Side chains at the interface of a minibinder and a cystatin-like fold lipoprotein

The starting design is a 93-residue minibinder that rests its first helix, the following loop and its fourth strand against a cystatin-like fold lipoprotein from Bacillaceae. Every structure and binding outcome here comes from prediction, and none from measurement.

Target sequence: MMKRLGIVVTAAVFLAACGNGNSYDKAIDEVIEIENEALKKPGVKKDIDSLKREKACIRVFEEGKYIVIDYEIRTNDISSWVYKKDENSYNRDAGADDEVEELESVYVENEDLCQD

Starting design: MSRAERHLRKITQIIRRYLDDPSLVSESIKESIYNFLASNAEELVFEVGDKLIILRREIEGDKIVIYLIISEISLPGKPLDVFNFYSPLKESQ

The predicted pose of the binder on its target:
Amino acid sequence: MMKRLGIVVTAAVFLAACGNGNSYDKAIDEVIEIENEALKKPGVKKDIDSLKREKACIRVFEEGKYIVIDYEIRTNDISSWVYKKDENSYNRDAGADDEVEELESVYVENEDLCQD
Amino acid sequence: MSRAERHLRKITQIIRRYLDDPSLVSESIKESIYNFLASNAEELVFEVGDKLIILRREIEGDKIVIYLIISEISLPGKPLDVFNFYSPLKESQ
């Protein structure tokens, strides 16, 4: 399929291709953004102003169905969350640890920060 | 590790996020939470530090949902946050 229909076709391809960036890069950025909104909730005790992606152990399971993030929210206190994809968005799922326990990750980022 | 043990770990981690002194989540508190998780009890309510903690069990469709509700003792009707833990209503394994 080598047909080209000018800029309109290219623009449509780019819109679709923008959803295909690096394997999990966009999904990881989404999870980090959601976690940062959660960190702004009142009452949360933390030593950080925000979570930076390079400061989290990030593990992806089941081709992006689950993303697990572990990070130091305050000295000697690791916050760990499983994010589960539902339709087109990720949500914290406090109980989803069960679902990932038996799985093998398909992508790991910042592995030196991962516990265990 | 059992589902109850995983939920206990997560529940205690979450509660600690709301305490200036995380060590206030004592072994006695952990035992009470575990006993709730391993039972059919509908509710467990306790205080730790300046926080009021409610664990509530409900049936929603084909799932059991445990709600963890964290509020300031002085404002019990205005939760700081609510967390959900799901399990199957019936485990058939």

On the binder's helix, Arg3, Arg6 and Lys10 form salt bridges with the target's Asp98 and Asp97. The binder's Ile14 and Phe83 both lie against the target's Trp81, while its Tyr18, Asp20, Leu80 and Asp81 meet the target loop from Lys41 to Lys45. Each step makes substitutions in the running best, initially this design, and is judged against it.

Problem. The binder's loop residue Pro22 rests on the target's Arg74, and Phe83, in the fourth strand, on its Trp81. Could P22N with F83I cost the binder some of its grip?

Solution. Yes, the predicted grip loosens greatly, and both are dropped. Asn22 only grazes Arg74, and Ile83 leaves Trp81 for the target's Ala94. Either loss of ring packing could be responsible.

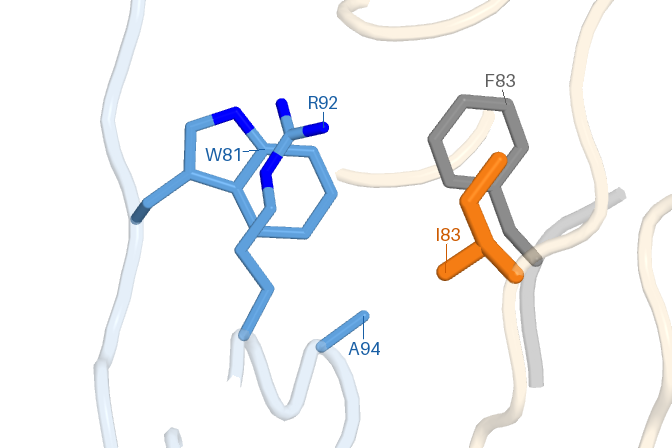
F83I near the target's Trp81, Arg92 and Ala94, with the old side chain gray, the new one orange and target residues blue. The close-ups each come from a single predicted structure, whose polar contacts are dashed; the text goes by what most predictions agree on, which may be fewer bonds.

Problem. Leu52, in the binder's second strand, has no lasting contact with the target. Could L52K give a tighter hold?

Solution. No, the predicted hold stays similar, and leucine remains. Lys52 also finds no steady partner, so its charge presumably has little to act on.

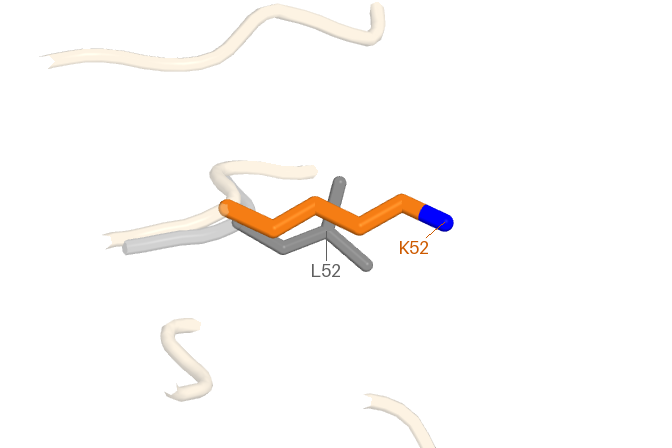
L52K, with no target residue near enough to be drawn.

Problem. Asp20, in the binder's loop, lies against the target's Lys45 and forms a salt bridge with it. What is the expected outcome of D20A?

Solution. Probably diminished binding, so aspartate stays. Ala20 merely brushes the target's Lys45 and Arg74. A methyl group cannot pair with a positive charge, which likely explains the loss.

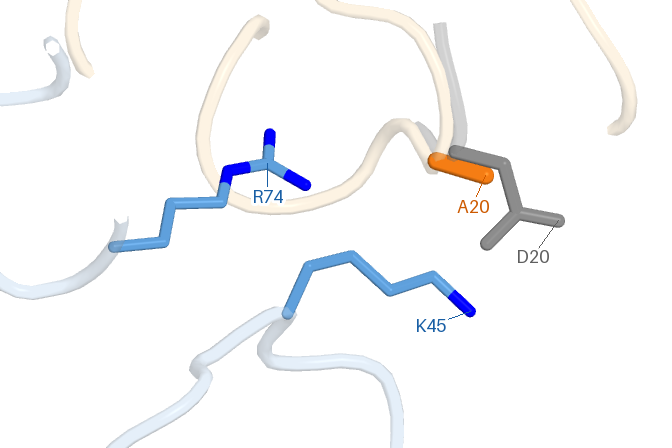
D20A beside the target's Lys45 and Arg74.

Problem. The binder's helical His7 skims the target's Asp98, and Asn84, in the fourth strand, skims Ala94 and Gly95. What is the call on H7W with N84P: keep, cut or indifferent?

Solution. Keep; predicted binding improves, and both enter the running best. Trp7 and Pro84 touch the target only lightly, but the binder's Phe85 now settles on the target's Gly95. Proline may stiffen the backbone, or tryptophan may add useful surface; the credit cannot be divided.

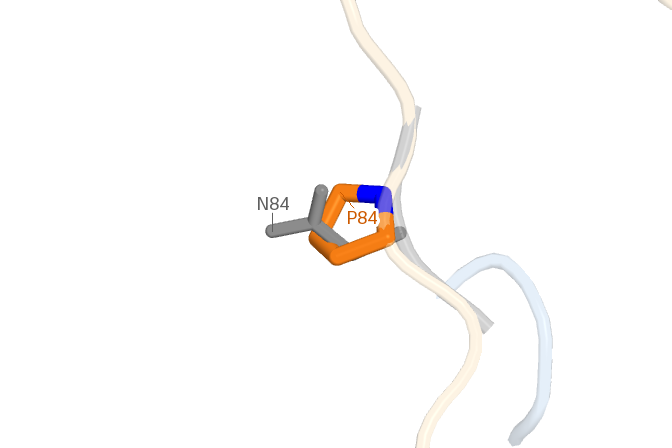
N84P, with no target residue within drawing range.

Problem. Gln13, on the binder's helix, grazes the target's Ile78 and Ser80, while Leu80, in the fourth strand, sits on its Pro42. Claim: the variant with Q13K and L80Q binds about as well as the running best. True or false?

Solution. False; it is predicted to bind far worse and is discarded. Lys13 gains a hydrogen bond to the Ile78 backbone, but Gln80 hardly reaches Pro42. Losing that nonpolar contact is a plausible cause, though the lysine may share the blame.

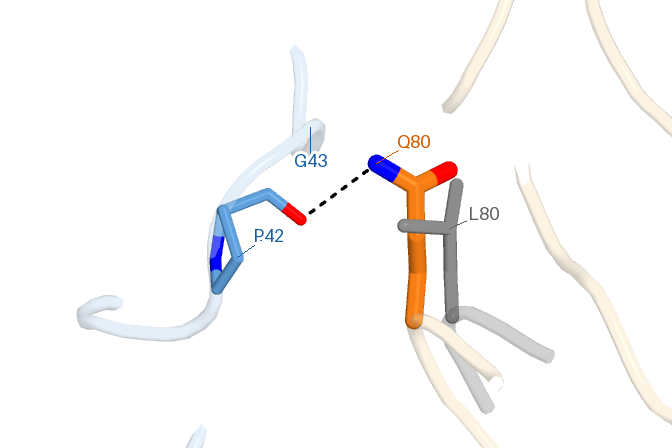
L80Q near the target's Pro42 and Gly43.

Problem. The binder's Leu80 still sits on the target's Pro42. What does L80Y do to affinity?

Solution. It lowers predicted affinity, so leucine stays. Tyr80 covers both Pro42 and Gly43, yet the binder's Asp20 stops packing against the target's Lys45. The larger ring may disturb the fit along this target loop.

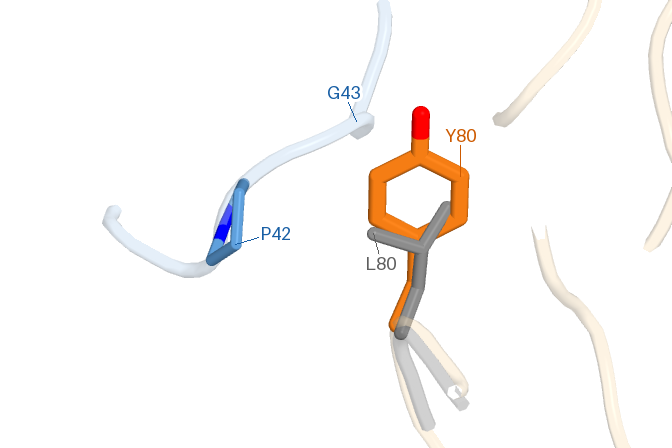
L80Y with the target's Pro42 and Gly43.

Problem. Asp81, in the binder's fourth strand, leans on the target's Lys41 and makes a salt bridge with it. Could D81L cost some grip?

Solution. Yes, the modelled grip loosens sharply, and the substitution is rejected. Leu81 has no steady partner, and the binder's Asp20 and Phe85 lose packing too. The charge pair probably helps anchor this edge of the interface.

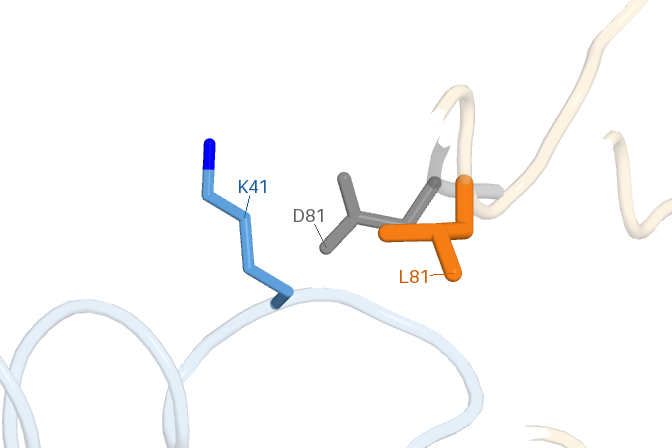
D81L beside the target's Lys41.

Problem. The binder's Asp20 pairs with the target's Lys45. Could D20L, with more bulk than alanine, give a tighter hold?

Solution. No, the predicted hold is looser, and Asp20 stays. Leu20 only brushes the target's Lys45 and Arg74, and a new hydrogen bond from the binder's Trp7 to the target's Asp98 does not compensate. Since small and large nonpolar residues both fall short, charge seems to be what counts.

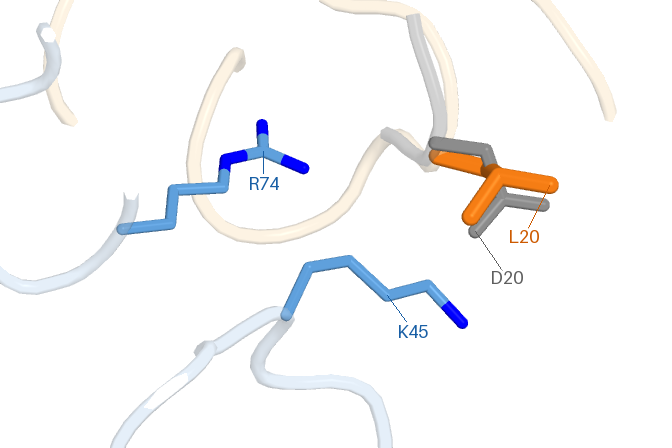
D20L near the target's Lys45 and Arg74.

Problem. The binder's Gln13 makes only glancing contact with the target's Ile78 and Ser80. What is the expected outcome of Q13M alone?

Solution. Probably improved binding, and Met13 joins the running best. It lies across the target's Ser79, Ser80 and Trp81. Methionine is long, flexible and nonpolar, so it likely fits along this strand and buries surface that glutamine leaves open.

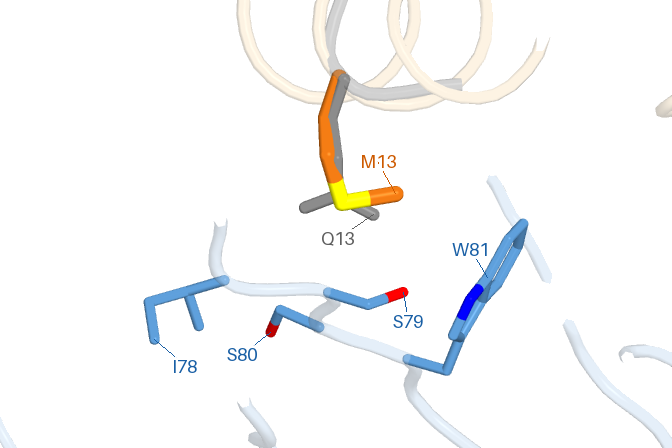
Q13M alongside the target's Ile78, Ser79, Ser80 and Trp81.

Problem. The binder's Phe83 rests against the target's Trp81. Is F83W a keep, a cut or a matter of indifference?

Solution. Cut; predicted binding worsens greatly. Trp83 retains Trp81 and reaches the target's Arg92, but the binder's Leu80 comes off the target's Pro42, and its Trp7 loses a contact with Gly95. The double ring may be too large to fit without shifting the binder.

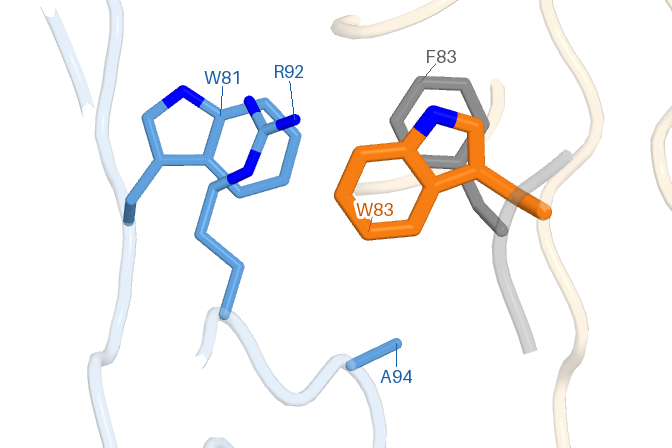
F83W among the target's Trp81, Arg92 and Ala94.

Problem. Ile14, on the binder's helix, also presses on the target's Trp81. Claim: the I14F variant and the running best bind about equally. True or false?

Solution. False; the variant is predicted to bind worse and is set aside. Phe14 still meets Trp81, but the binder's Arg3, Arg6 and Trp7 lose packing on the target's Asp98, Glu101 and Gly95. The extra bulk may tilt the helix, at a cost that new salt bridges from the binder's Arg16 and Arg17 do not repay.

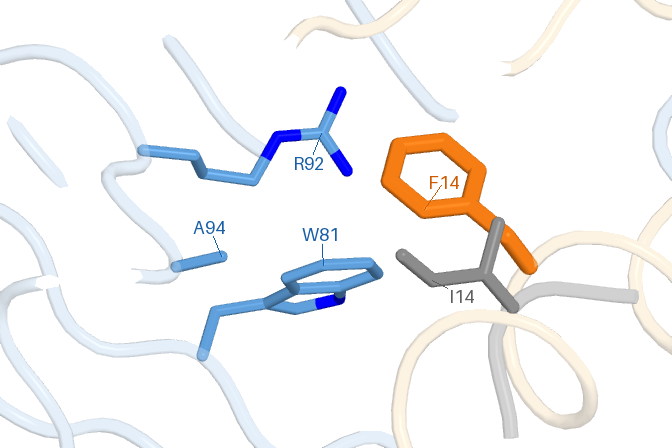
I14F near the target's Trp81, Arg92 and Ala94.

Problem. The binder's helical Lys10 hydrogen-bonds to the target's Ser80 backbone and pairs with its Asp97, while Phe83 lies on the target's Trp81. What does K10R with F83H do to affinity?

Solution. It lowers predicted affinity steeply, and neither is kept. Arg10 preserves both polar links, His83 still meets Trp81, and each also touches the target's Ala94. The binder's Asp81 and Arg3 lose some packing, but the contacts hardly explain so large a drop. Histidine's polarity is one suspect, untested on its own.

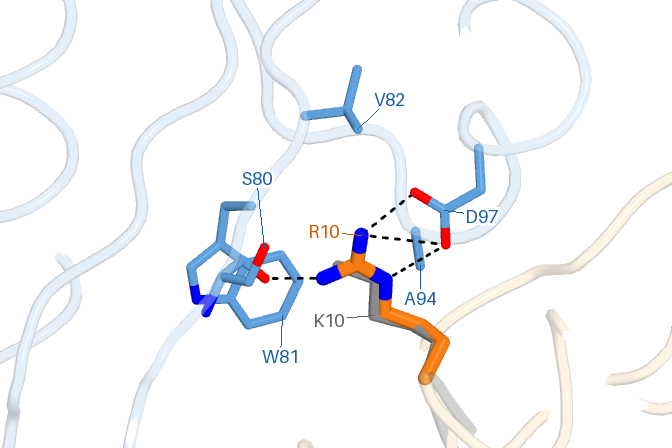
K10R near the target's Ser80, Trp81, Ala94 and Asp97.

Problem. The binder's Leu80 lies on the target's Pro42. Could L80I, a swap for its isomer, cost some grip?

Solution. Yes, the predicted grip loosens, so Leu80 remains. Ile80 scarcely touches Pro42, probably because it branches closer to the backbone. Together with the tyrosine result, this suggests that shape matters here as well as hydrophobicity.

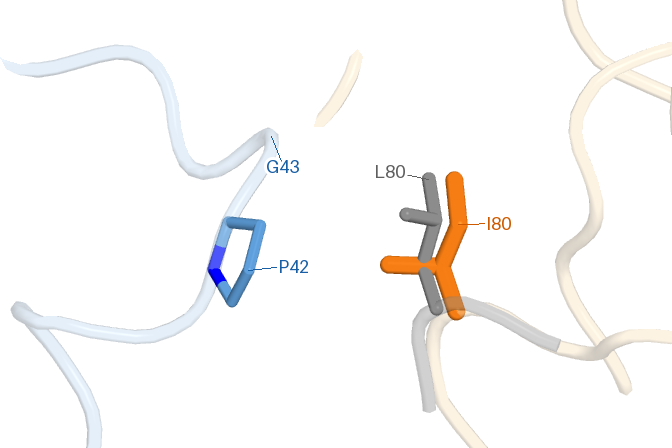
L80I beside the target's Pro42 and Gly43.

Problem. Tyr18, in the binder's loop, covers the target's Gly43 and Val44. Could Y18N give a tighter hold?

Solution. No, the predicted hold is far looser, and tyrosine stays. Asn18 only skims the target's Gly43, Val44 and Lys45. Glycine leaves the backbone exposed to a flat ring, and a short amide probably cannot cover that patch.

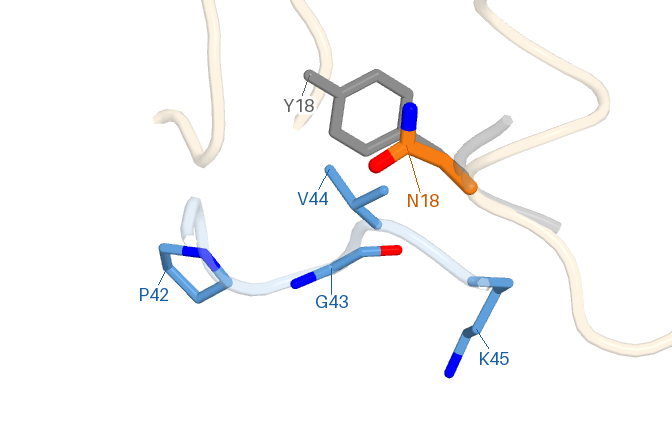
Y18N along the target's Pro42, Gly43, Val44 and Lys45.

Problem. The binder's Tyr18 lies on Gly43 and Val44, next to the target's Lys45. What is the expected outcome of Y18E?

Solution. Probably much diminished binding, so it is not adopted. Glu18 grazes Lys45 without forming a salt bridge, and the binder's Leu80 and Asp81 lose their packing on the same target loop. The ring appears to support the fit in a way that neither polar replacement can.

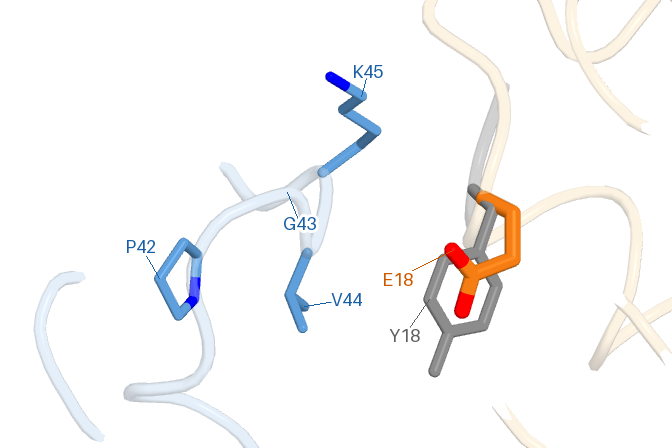
Y18E near the target's Pro42, Gly43, Val44 and Lys45.

Problem. Arg17 ends the binder's helix. In the running best it makes a backbone hydrogen bond with the target's Lys45, lies on Ile73 and Ser79, pairs with Asp77 and bonds to the Ile78 backbone. What is the call on R17E: keep, cut or indifferent?

Solution. Keep; predicted binding improves, and Glu17 is carried forward. It retains the Lys45 bond and Ile73 packing and hydrogen-bonds to Ser79, while giving up the links to Asp77 and Ile78. Contacts alone do not explain the gain. Removing a long, positive side chain near the target's Lys45 and Arg74 may relieve crowding or repulsion.

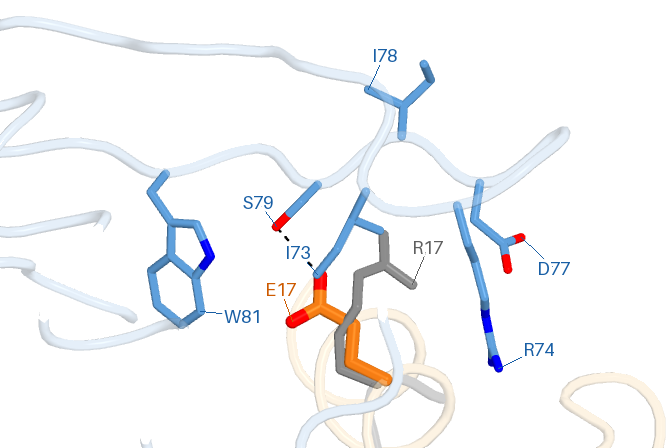
R17E among the target's Ile73, Arg74, Asp77, Ile78 and Ser79.

Problem. The binder's Glu17 engages the target's Lys45, Ile73 and Ser79, while Pro84 just brushes its Ala94 and Gly95. Claim: the variant with E17Y and P84I binds about as well as the running best. True or false?

Solution. False; it is predicted to bind far worse, and both are dropped. Tyr17 keeps those partners and adds packing and a hydrogen bond with the target's Trp81, while Ile84 grazes Ala94. The binder's Arg6 stops packing on the target's Glu101. Tyrosine's bulk or the loss of proline's rigidity could outweigh the added contacts.

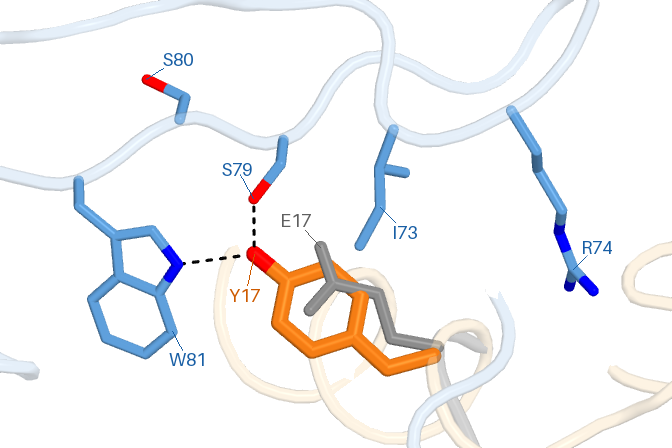
E17Y near the target's Ile73, Arg74, Ser79 and Trp81.

Problem. The binder's Met13 spans the target's Ser79, Ser80 and Trp81. What does M13I do to affinity?

Solution. It lowers predicted affinity, so methionine stays. Ile13 only grazes the target's Ile78, and the binder's Lys10 loses its salt bridge with the target's Asp97. The shorter, branched chain apparently lacks the reach this site needs.

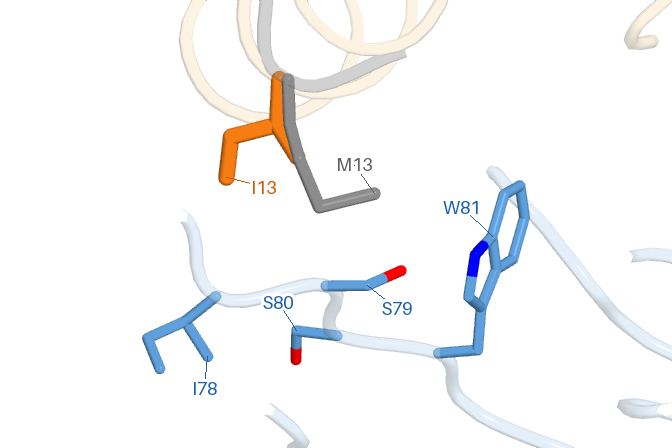
M13I beside the target's Ile78, Ser79, Ser80 and Trp81.

Problem. The binder's Glu17 bonds to the target's Ser79 and Lys45 backbone and rests on its Ile73. Could E17I alone cost some grip?

Solution. No, the predicted grip stays about as before, and Glu17 is retained. Ile17 keeps the backbone bond and the Ile73 contact, trading the Ser79 bond for packing on the target's Val44. Negative charge thus seems dispensable, and the earlier gain may owe more to removing arginine.

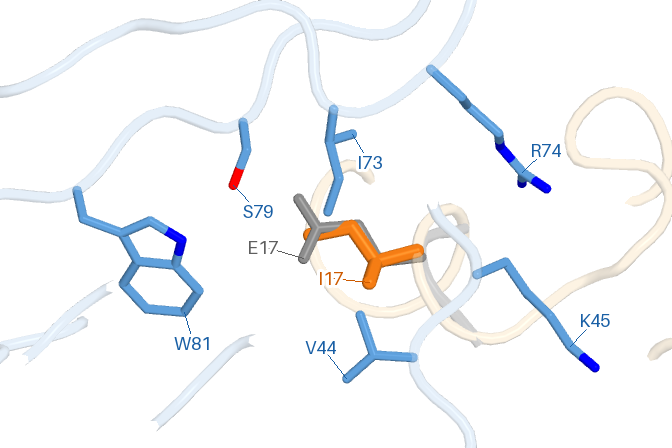
E17I among the target's Val44, Lys45, Ile73 and Ser79.

The best design overall carries H7W, Q13M, R17E and N84P. It is predicted to bind far better than the start, with a confidently modelled interface.

Final design: MSRAERWLRKITMIIREYLDDPSLVSESIKESIYNFLASNAEELVFEVGDKLIILRREIEGDKIVIYLIISEISLPGKPLDVFPFYSPLKESQ

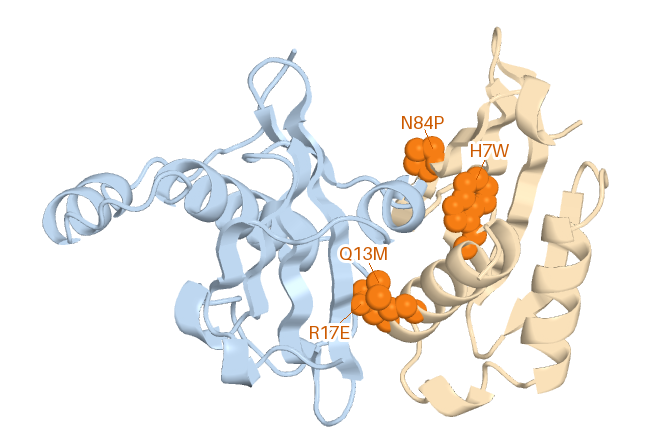
The whole final complex, with the target pale blue, the binder pale orange and the side chains that differ from the start as orange spheres.

The predictions favor a closely fitted nonpolar cluster around the target's Trp81, made of the binder's Met13, Ile14 and Phe83. Position 13 appears to need a long, flexible chain, while larger rings at 14 or 83 fare worse. Along the target's loop from Lys41 to Lys45, they favor the binder's Tyr18 over Gly43 and Val44, its Leu80 on Pro42, and its Asp20 and Asp81 paired with Lys45 and Lys41. The substitutions to avoid there are polar residues at 18, tyrosine or isoleucine at 80, and nonpolar replacements for either aspartate.

At binder position 17, the predictions favor glutamate over arginine, with isoleucine doing about as well as glutamate. Trp7 and Pro84 are favored as a pair, near the target's Ala94 and Gly95. The binder's Arg3, Arg6 and Lys10 supply positive charge to the target's Asp97, Asp98 and Glu101, though none is tested alone. Throughout, extra bulk is best avoided where it gains a local contact but unsettles the packing elsewhere.